# Side-chain swaps in a nanobody against an actinomycete protein

The target is a nucleic acid-binding protein from Actinomycetes, possibly a single domain of it: MGAARYDLPEPDAFTRPYWAAAAEGRLLIRRCADCGRAHHYPREFCPYCWSERVGWEEASGRATLYTWSTVHRNDLPPFGERTPYTAAVVDLAEGPRMMTQVVECAEAELAAGMPLRVTFREGNPVFGPEGESRS

The starting binder is a nanobody: QVQLVESGGGMVQPGGSLRLSCAASGFTFDENVDSWVRRAPGKGPEWVSDIFSIGNPTWYADSVKGRFTISRDNAKNTLYLQMNSLKPEDTALYYCARLEIGGFSFTLHWGQGTQVTVSS

The target site includes a strand surface carrying Tyr66, Ala87, Val89 and Met99, a loop from His40 to Trp50, and helices bearing Trp19 and Phe79. Numbering is sequential along each chain and follows no antibody scheme. CDR1, CDR2 and CDR3 are the nanobody's binding loops.

Every structure and outcome here is computed rather than measured. Each candidate is built on and compared with the current lead, initially the starting binder, and all swaps are in the binder.

## Phenylalanine 52 to histidine, serine 53 to glutamate

Q: In CDR2, Phe52 rests against target Val89 and Arg97, while Ser53 grazes target Met99. True or false: this double swap is predicted to bind less tightly.

A: True, far less tightly, and the model finds no reliable pose. Polar replacements may suit this largely greasy patch poorly, though neither swap is isolated.

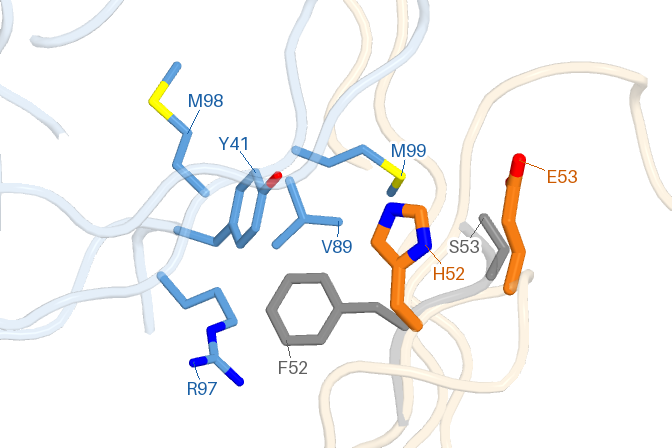
Phenylalanine 52 to histidine and serine 53 to glutamate, overlaid on the earlier pose near target Val89, Arg97 and Met99, with old side chains gray, new ones orange and target residues blue. In every panel, a dashed line is a polar contact in that particular model; the text follows the consensus of the predictions, so the two can differ.

## Asparagine 32 to aspartate, aspartate 50 to glycine

Q: CDR1's Asn32 brushes target Met99, and CDR2's Asp50 forms a salt bridge with target Arg43. Do these swaps make the modelled binder stickier?

A: No, it is predicted to be far less sticky, with no dependable pose. Losing the salt bridge is a plausible cause, but the new charge at 32 could also contribute.

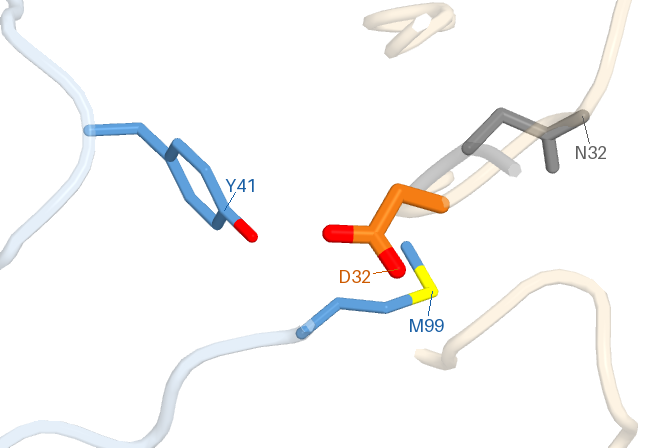
Asparagine 32 to aspartate, overlaid on the earlier pose near target Tyr41 and Met99.

## Asparagine 32 to isoleucine

Q: Asn32 only skims target Met99. In the model, does isoleucine here tighten or loosen the complex?

A: Neither; predicted binding is about the same, and the swap is dropped. Ile32 also skims Met99, so its greasier surface seems to go unused.

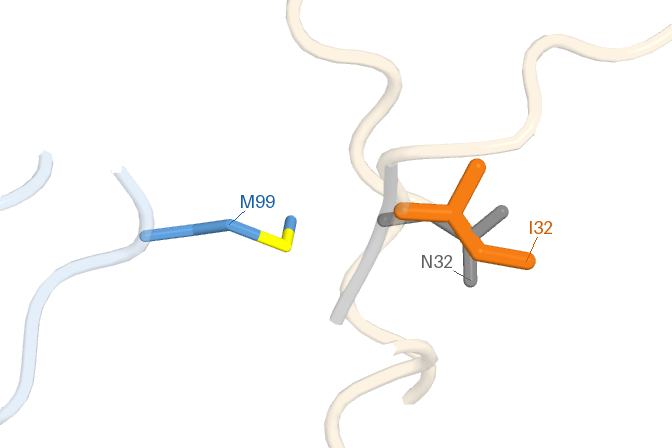
Asparagine 32 to isoleucine, beside target Met99.

## Proline 57 to phenylalanine

Q: CDR2's Pro57 sits against target Tyr66. Might phenylalanine here make a weaker binder in the model?

A: Yes, it is predicted to be weaker, and its placement is uncertain. Proline's compact ring or backbone constraint may matter.

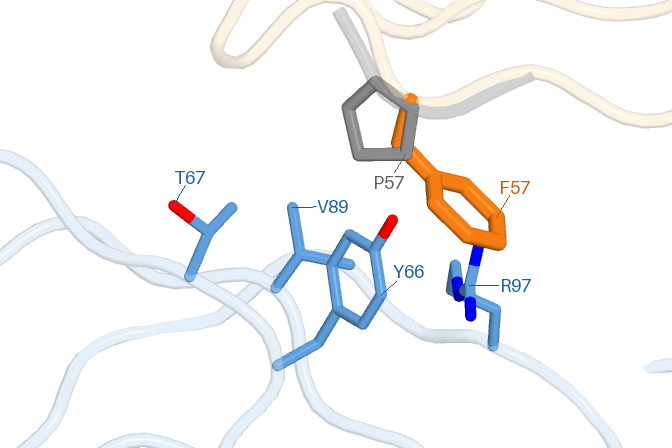
Proline 57 to phenylalanine, overlaid on the earlier pose near target Tyr66 and Val89.

## Phenylalanine 104 to glycine

Q: CDR3's Phe104 contacts target Leu8, Trp19 and Gly123, and shares a backbone hydrogen bond with target Asp7. Were the binder to carry glycine here, how would it fare?

A: Likely on par with the current lead, which stays. Gly104 merely grazes target Trp19 and Asn124, and the contacts don't explain why the loss is tolerated.

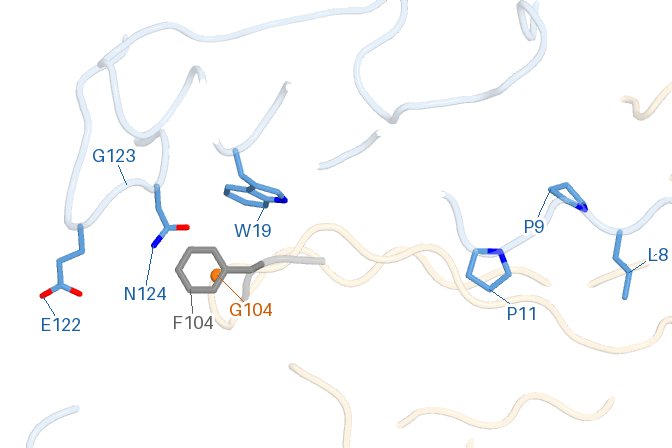
Phenylalanine 104 to glycine, near target Leu8, Trp19 and Asn124.

## Serine 53 to asparagine

Q: Ser53 lightly touches target Met99. With asparagine here, does the modelled binder become less sticky?

A: No, it is predicted to be about equally sticky, so serine stays. Asn53 keeps the light touch, while binder Pro45 gains a backbone hydrogen bond to target Trp50 without evident benefit.

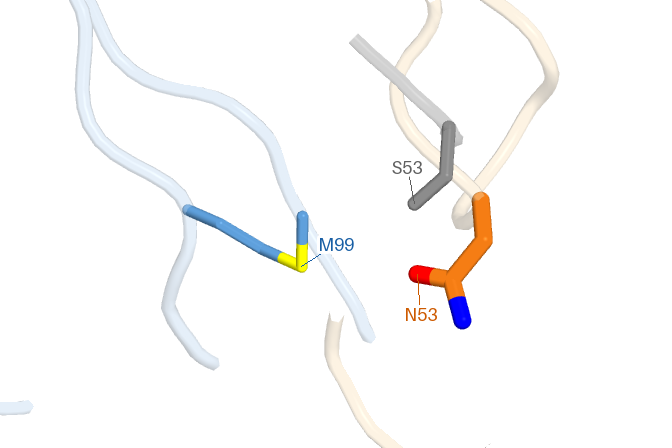
Serine 53 to asparagine, beside target Met99.

## Serine 105 to phenylalanine

Q: CDR3's Ser105 brushes target Pro9 and Trp19. True or false: phenylalanine here is predicted to bind less tightly.

A: False; computed binding is roughly equal, and the current lead stands. Phe105 meets target Pro11 while binder Phe104 loses target Gly123, perhaps an even trade.

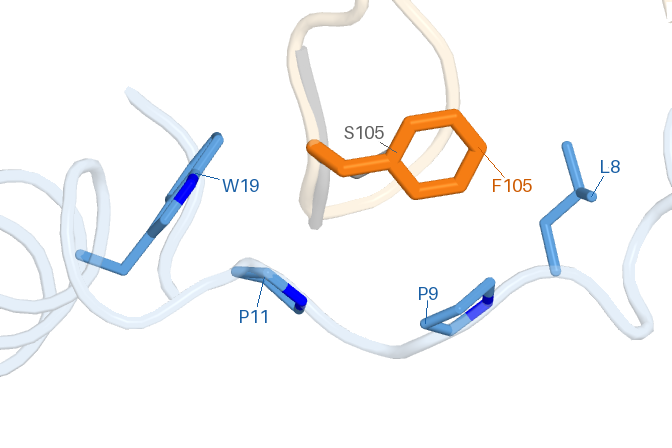
Serine 105 to phenylalanine, near target Pro9, Pro11 and Trp19.

## Phenylalanine 27 to leucine, asparagine 32 to tyrosine

Q: In CDR1, Phe27 leans on target Leu76 and Asn32 grazes target Met99. Does this pair of swaps make the modelled binder stickier?

A: Yes, it is predicted to be stickier, and both swaps enter the current lead. Leu27 still leans on Leu76 and Tyr32 still only grazes Met99, so the contacts neither explain the gain nor single out a swap.

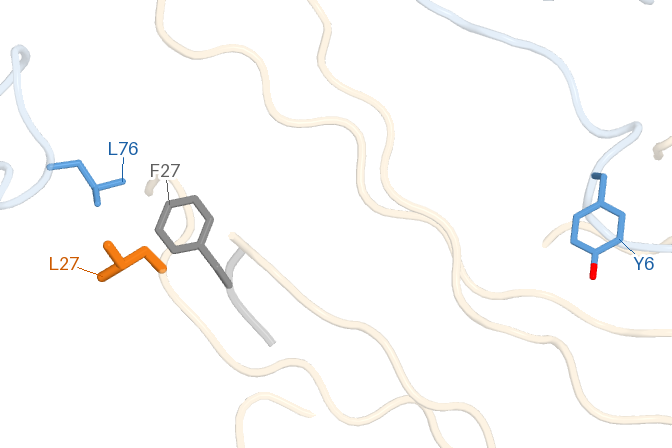
Phenylalanine 27 to leucine, near target Tyr6 and Leu76.

## Isoleucine 54 to valine, phenylalanine 104 to glycine

Q: In the current lead, CDR2's Ile54 nestles against target Ala87 and Met99, and Phe104 against target Glu122 and Asn124. Does shrinking both tighten or loosen the modelled complex?

A: It loosens the predicted complex. Val54 keeps both partners, while Gly104 only skims target Asp12, Thr15 and Trp19. Less buried surface at either position could be responsible.

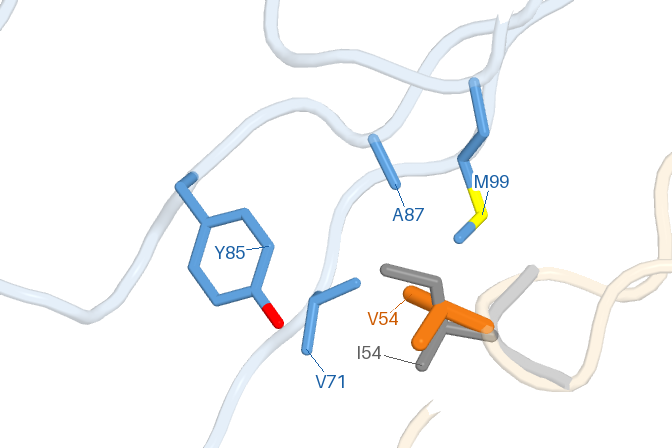
Isoleucine 54 to valine near target Ala87 and Met99, with the old binder overlaid on the new pose.

## Glutamate 31 to aspartate, phenylalanine 104 to glycine

Q: CDR1's Glu31 hydrogen-bonds to target Tyr85 and contacts target Met99, while Phe104 meets target Glu122 and Asn124. Might these swaps weaken predicted binding?

A: Yes, the model gives a weaker binder. The shorter Asp31 keeps Met99 but loses the hydrogen bond, Gly104 just brushes target Trp19 and Asn124, and binder Ile101 loses its packing with target Tyr41. Either swap could account for the drop.

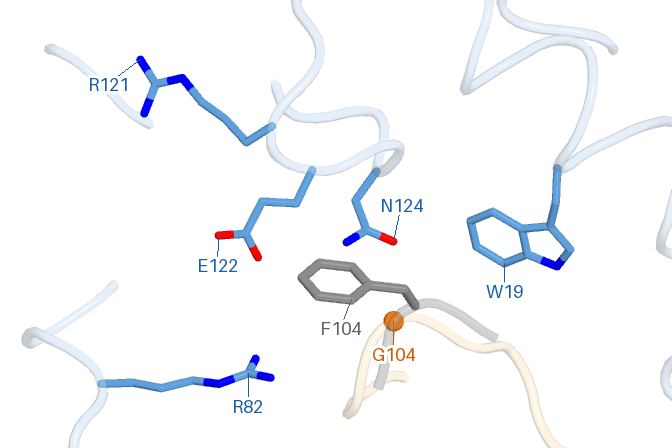
Phenylalanine 104 to glycine, near target Trp19, Glu122 and Asn124.

## Phenylalanine 29 to tyrosine, leucine 108 to glycine

Q: CDR1's Phe29 lies against target Leu76 and Phe79, while CDR3's Leu108 makes no lasting target contact. How would a binder with both swaps fare?

A: Likely worse than the current lead. Tyr29 keeps both partners, and Gly108 grazes target Pro11. The contacts give no clear reason, though a hydroxyl beside greasy residues or a floppier CDR3 could be costly.

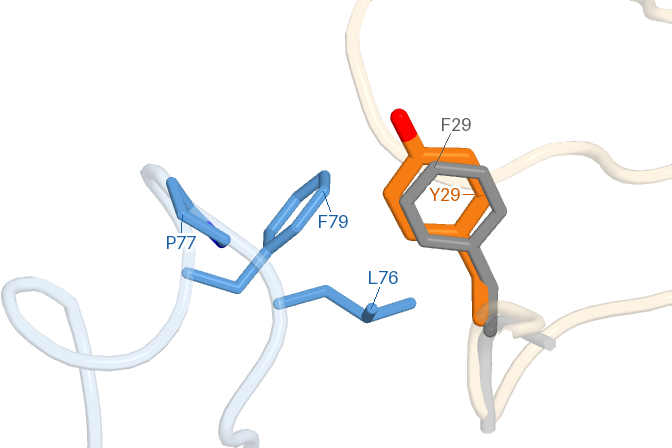
Phenylalanine 29 to tyrosine, near target Leu76 and Phe79.

## Serine 105 to arginine, phenylalanine 106 to aspartate

Q: Ser105 skims target Trp19, while neighbouring Phe106 sits among target Thr15, Tyr18, Trp19, His40, Tyr41 and Pro42. With these swaps, does the modelled binder become less sticky?

A: Yes, far less sticky by prediction, with no trustworthy pose. Aspartate is probably a poor substitute for a ring in this aromatic pocket, although the arginine may share the blame.

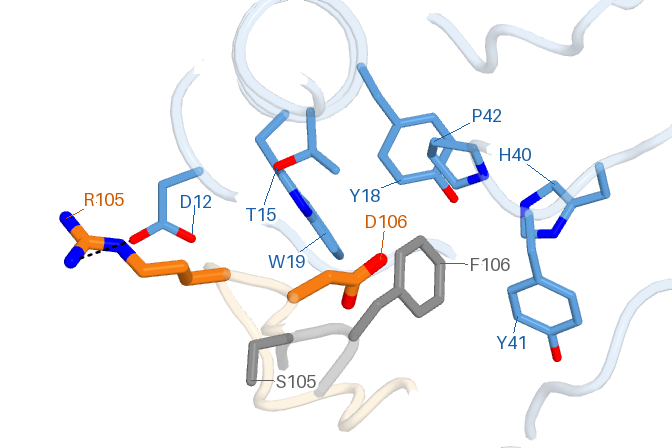
Serine 105 to arginine and phenylalanine 106 to aspartate, near target Tyr18, Trp19 and Tyr41.

## Proline 57 to serine

Q: Pro57 now contacts target Tyr66, Val89 and Arg97. True or false: serine here is predicted to bind less tightly.

A: True, and the model cannot place the binder reliably. Both a small and a large replacement fall short, suggesting that proline's particular shape or rigidity matters.

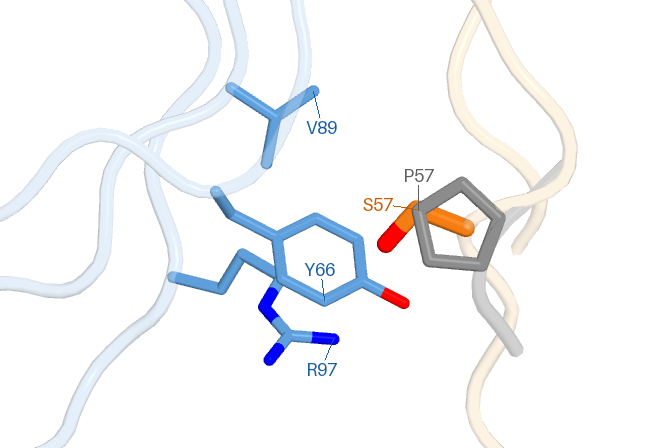
Proline 57 to serine, near target Tyr66, Val89 and Arg97.

## Isoleucine 54 to valine

Q: Ile54 presses against target Ala87 and Met99. Does valine alone make the modelled binder stickier?

A: No, it is predicted to be less sticky, and the pose is uncertain. One carbon smaller, valine may fill this spot less well, which could also explain its earlier result alongside glycine 104.

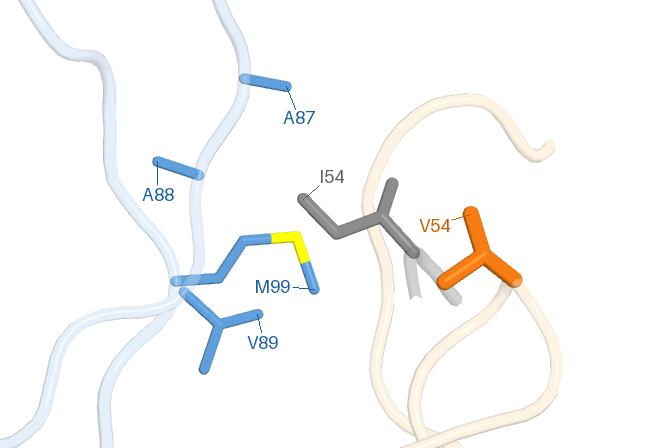
Isoleucine 54 to valine, overlaid on the earlier pose near target Ala87, Val89 and Met99.

## Serine 105 to tryptophan

Q: Ser105 makes glancing contact with target Trp19. In the model, does tryptophan here tighten or loosen the complex?

A: Neither; computed binding hardly changes, and serine stays. Binder Trp105 makes the same glancing contact. As with phenylalanine, there seems to be room for a ring but little reward.

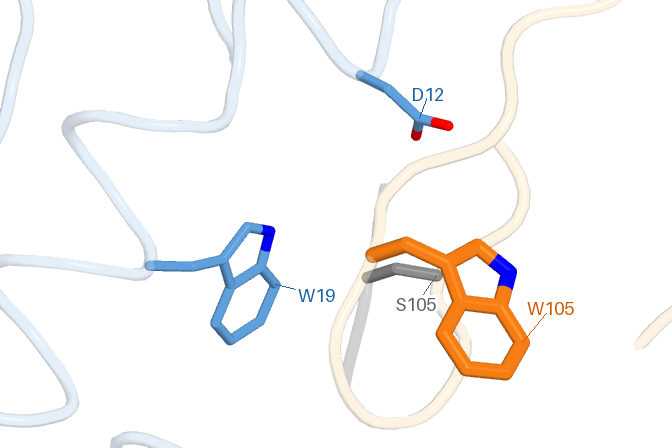
Serine 105 to tryptophan, near target Asp12 and Trp19.

## Leucine 99 to aspartate, phenylalanine 106 to tryptophan

Q: CDR3's Leu99 rests on target Tyr41, and Phe106 occupies the pocket that includes target Tyr18, Trp19 and Tyr41. Might these swaps make a weaker binder in the model?

A: Yes, it is predicted to be far weaker, without a convincing pose. Aspartate may bury a charge, or tryptophan may overfill the pocket; this candidate cannot separate the two.

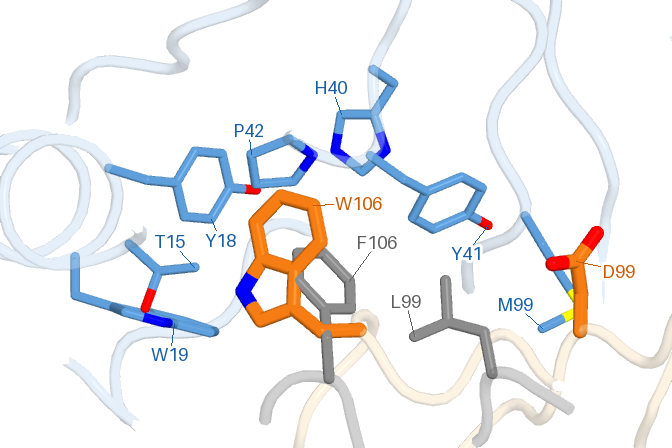
Leucine 99 to aspartate and phenylalanine 106 to tryptophan, near target Tyr18, Trp19 and Tyr41.

## Glycine 103 to leucine

Q: CDR3's Gly103 just reaches target Phe79. Were the binder to carry leucine here, how would it fare?

A: Likely far better, and this candidate becomes the current lead. Leu103 settles against target Pro78, Phe79, Arg82 and Asn124, and binder Pro45 gains a backbone hydrogen bond to target Trp50. Leucine probably buries nonpolar surface that glycine leaves uncovered.

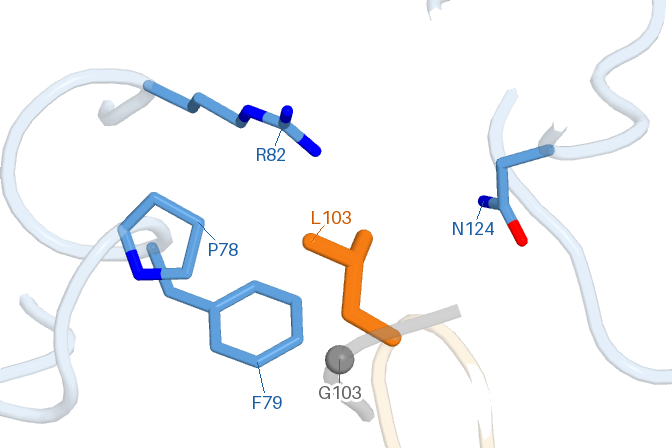
Glycine 103 to leucine, near target Pro78, Phe79, Arg82 and Asn124.

## What this target wants from a binder

The best design combines phenylalanine 27 to leucine, asparagine 32 to tyrosine and glycine 103 to leucine: QVQLVESGGGMVQPGGSLRLSCAASGLTFDEYVDSWVRRAPGKGPEWVSDIFSIGNPTWYADSVKGRFTISRDNAKNTLYLQMNSLKPEDTALYYCARLEIGLFSFTLHWGQGTQVTVSS

It is predicted to bind far better than the start, with moderate confidence in the modelled interface.

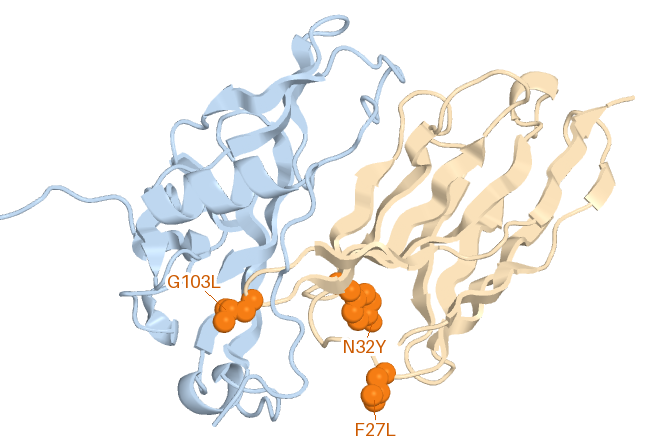
The final complex, with the target pale blue, the binder pale orange and the changed side chains as orange spheres.

The predictions favor a hydrophobic CDR3. The clearest gain is leucine at 103, beside target Pro78 and Phe79. Binder Phe106 occupies the aromatic pocket, and binder Leu99 and Ile101 cover target Tyr41. Against the target's strands, the predictions favor isoleucine at 54 and proline at 57, each supported by single swaps, and probably phenylalanine at 52. In CDR1, Leu27 and Tyr32 are favored as a pair.

The final model also sets framework residues Pro45, Glu46 and Trp47 against the target loop around Phe45. Binder Glu31 hydrogen-bonds to target Tyr85, and binder Asp62 forms a salt bridge with target Arg37.

The predictions argue against shortening Ile54 or replacing Pro57, and offer no reward for large rings at 105. The steepest predicted losses all come from double swaps that introduce a charged residue near hydrophobic target surface, so such swaps look best avoided, although no candidate isolates charge as the cause.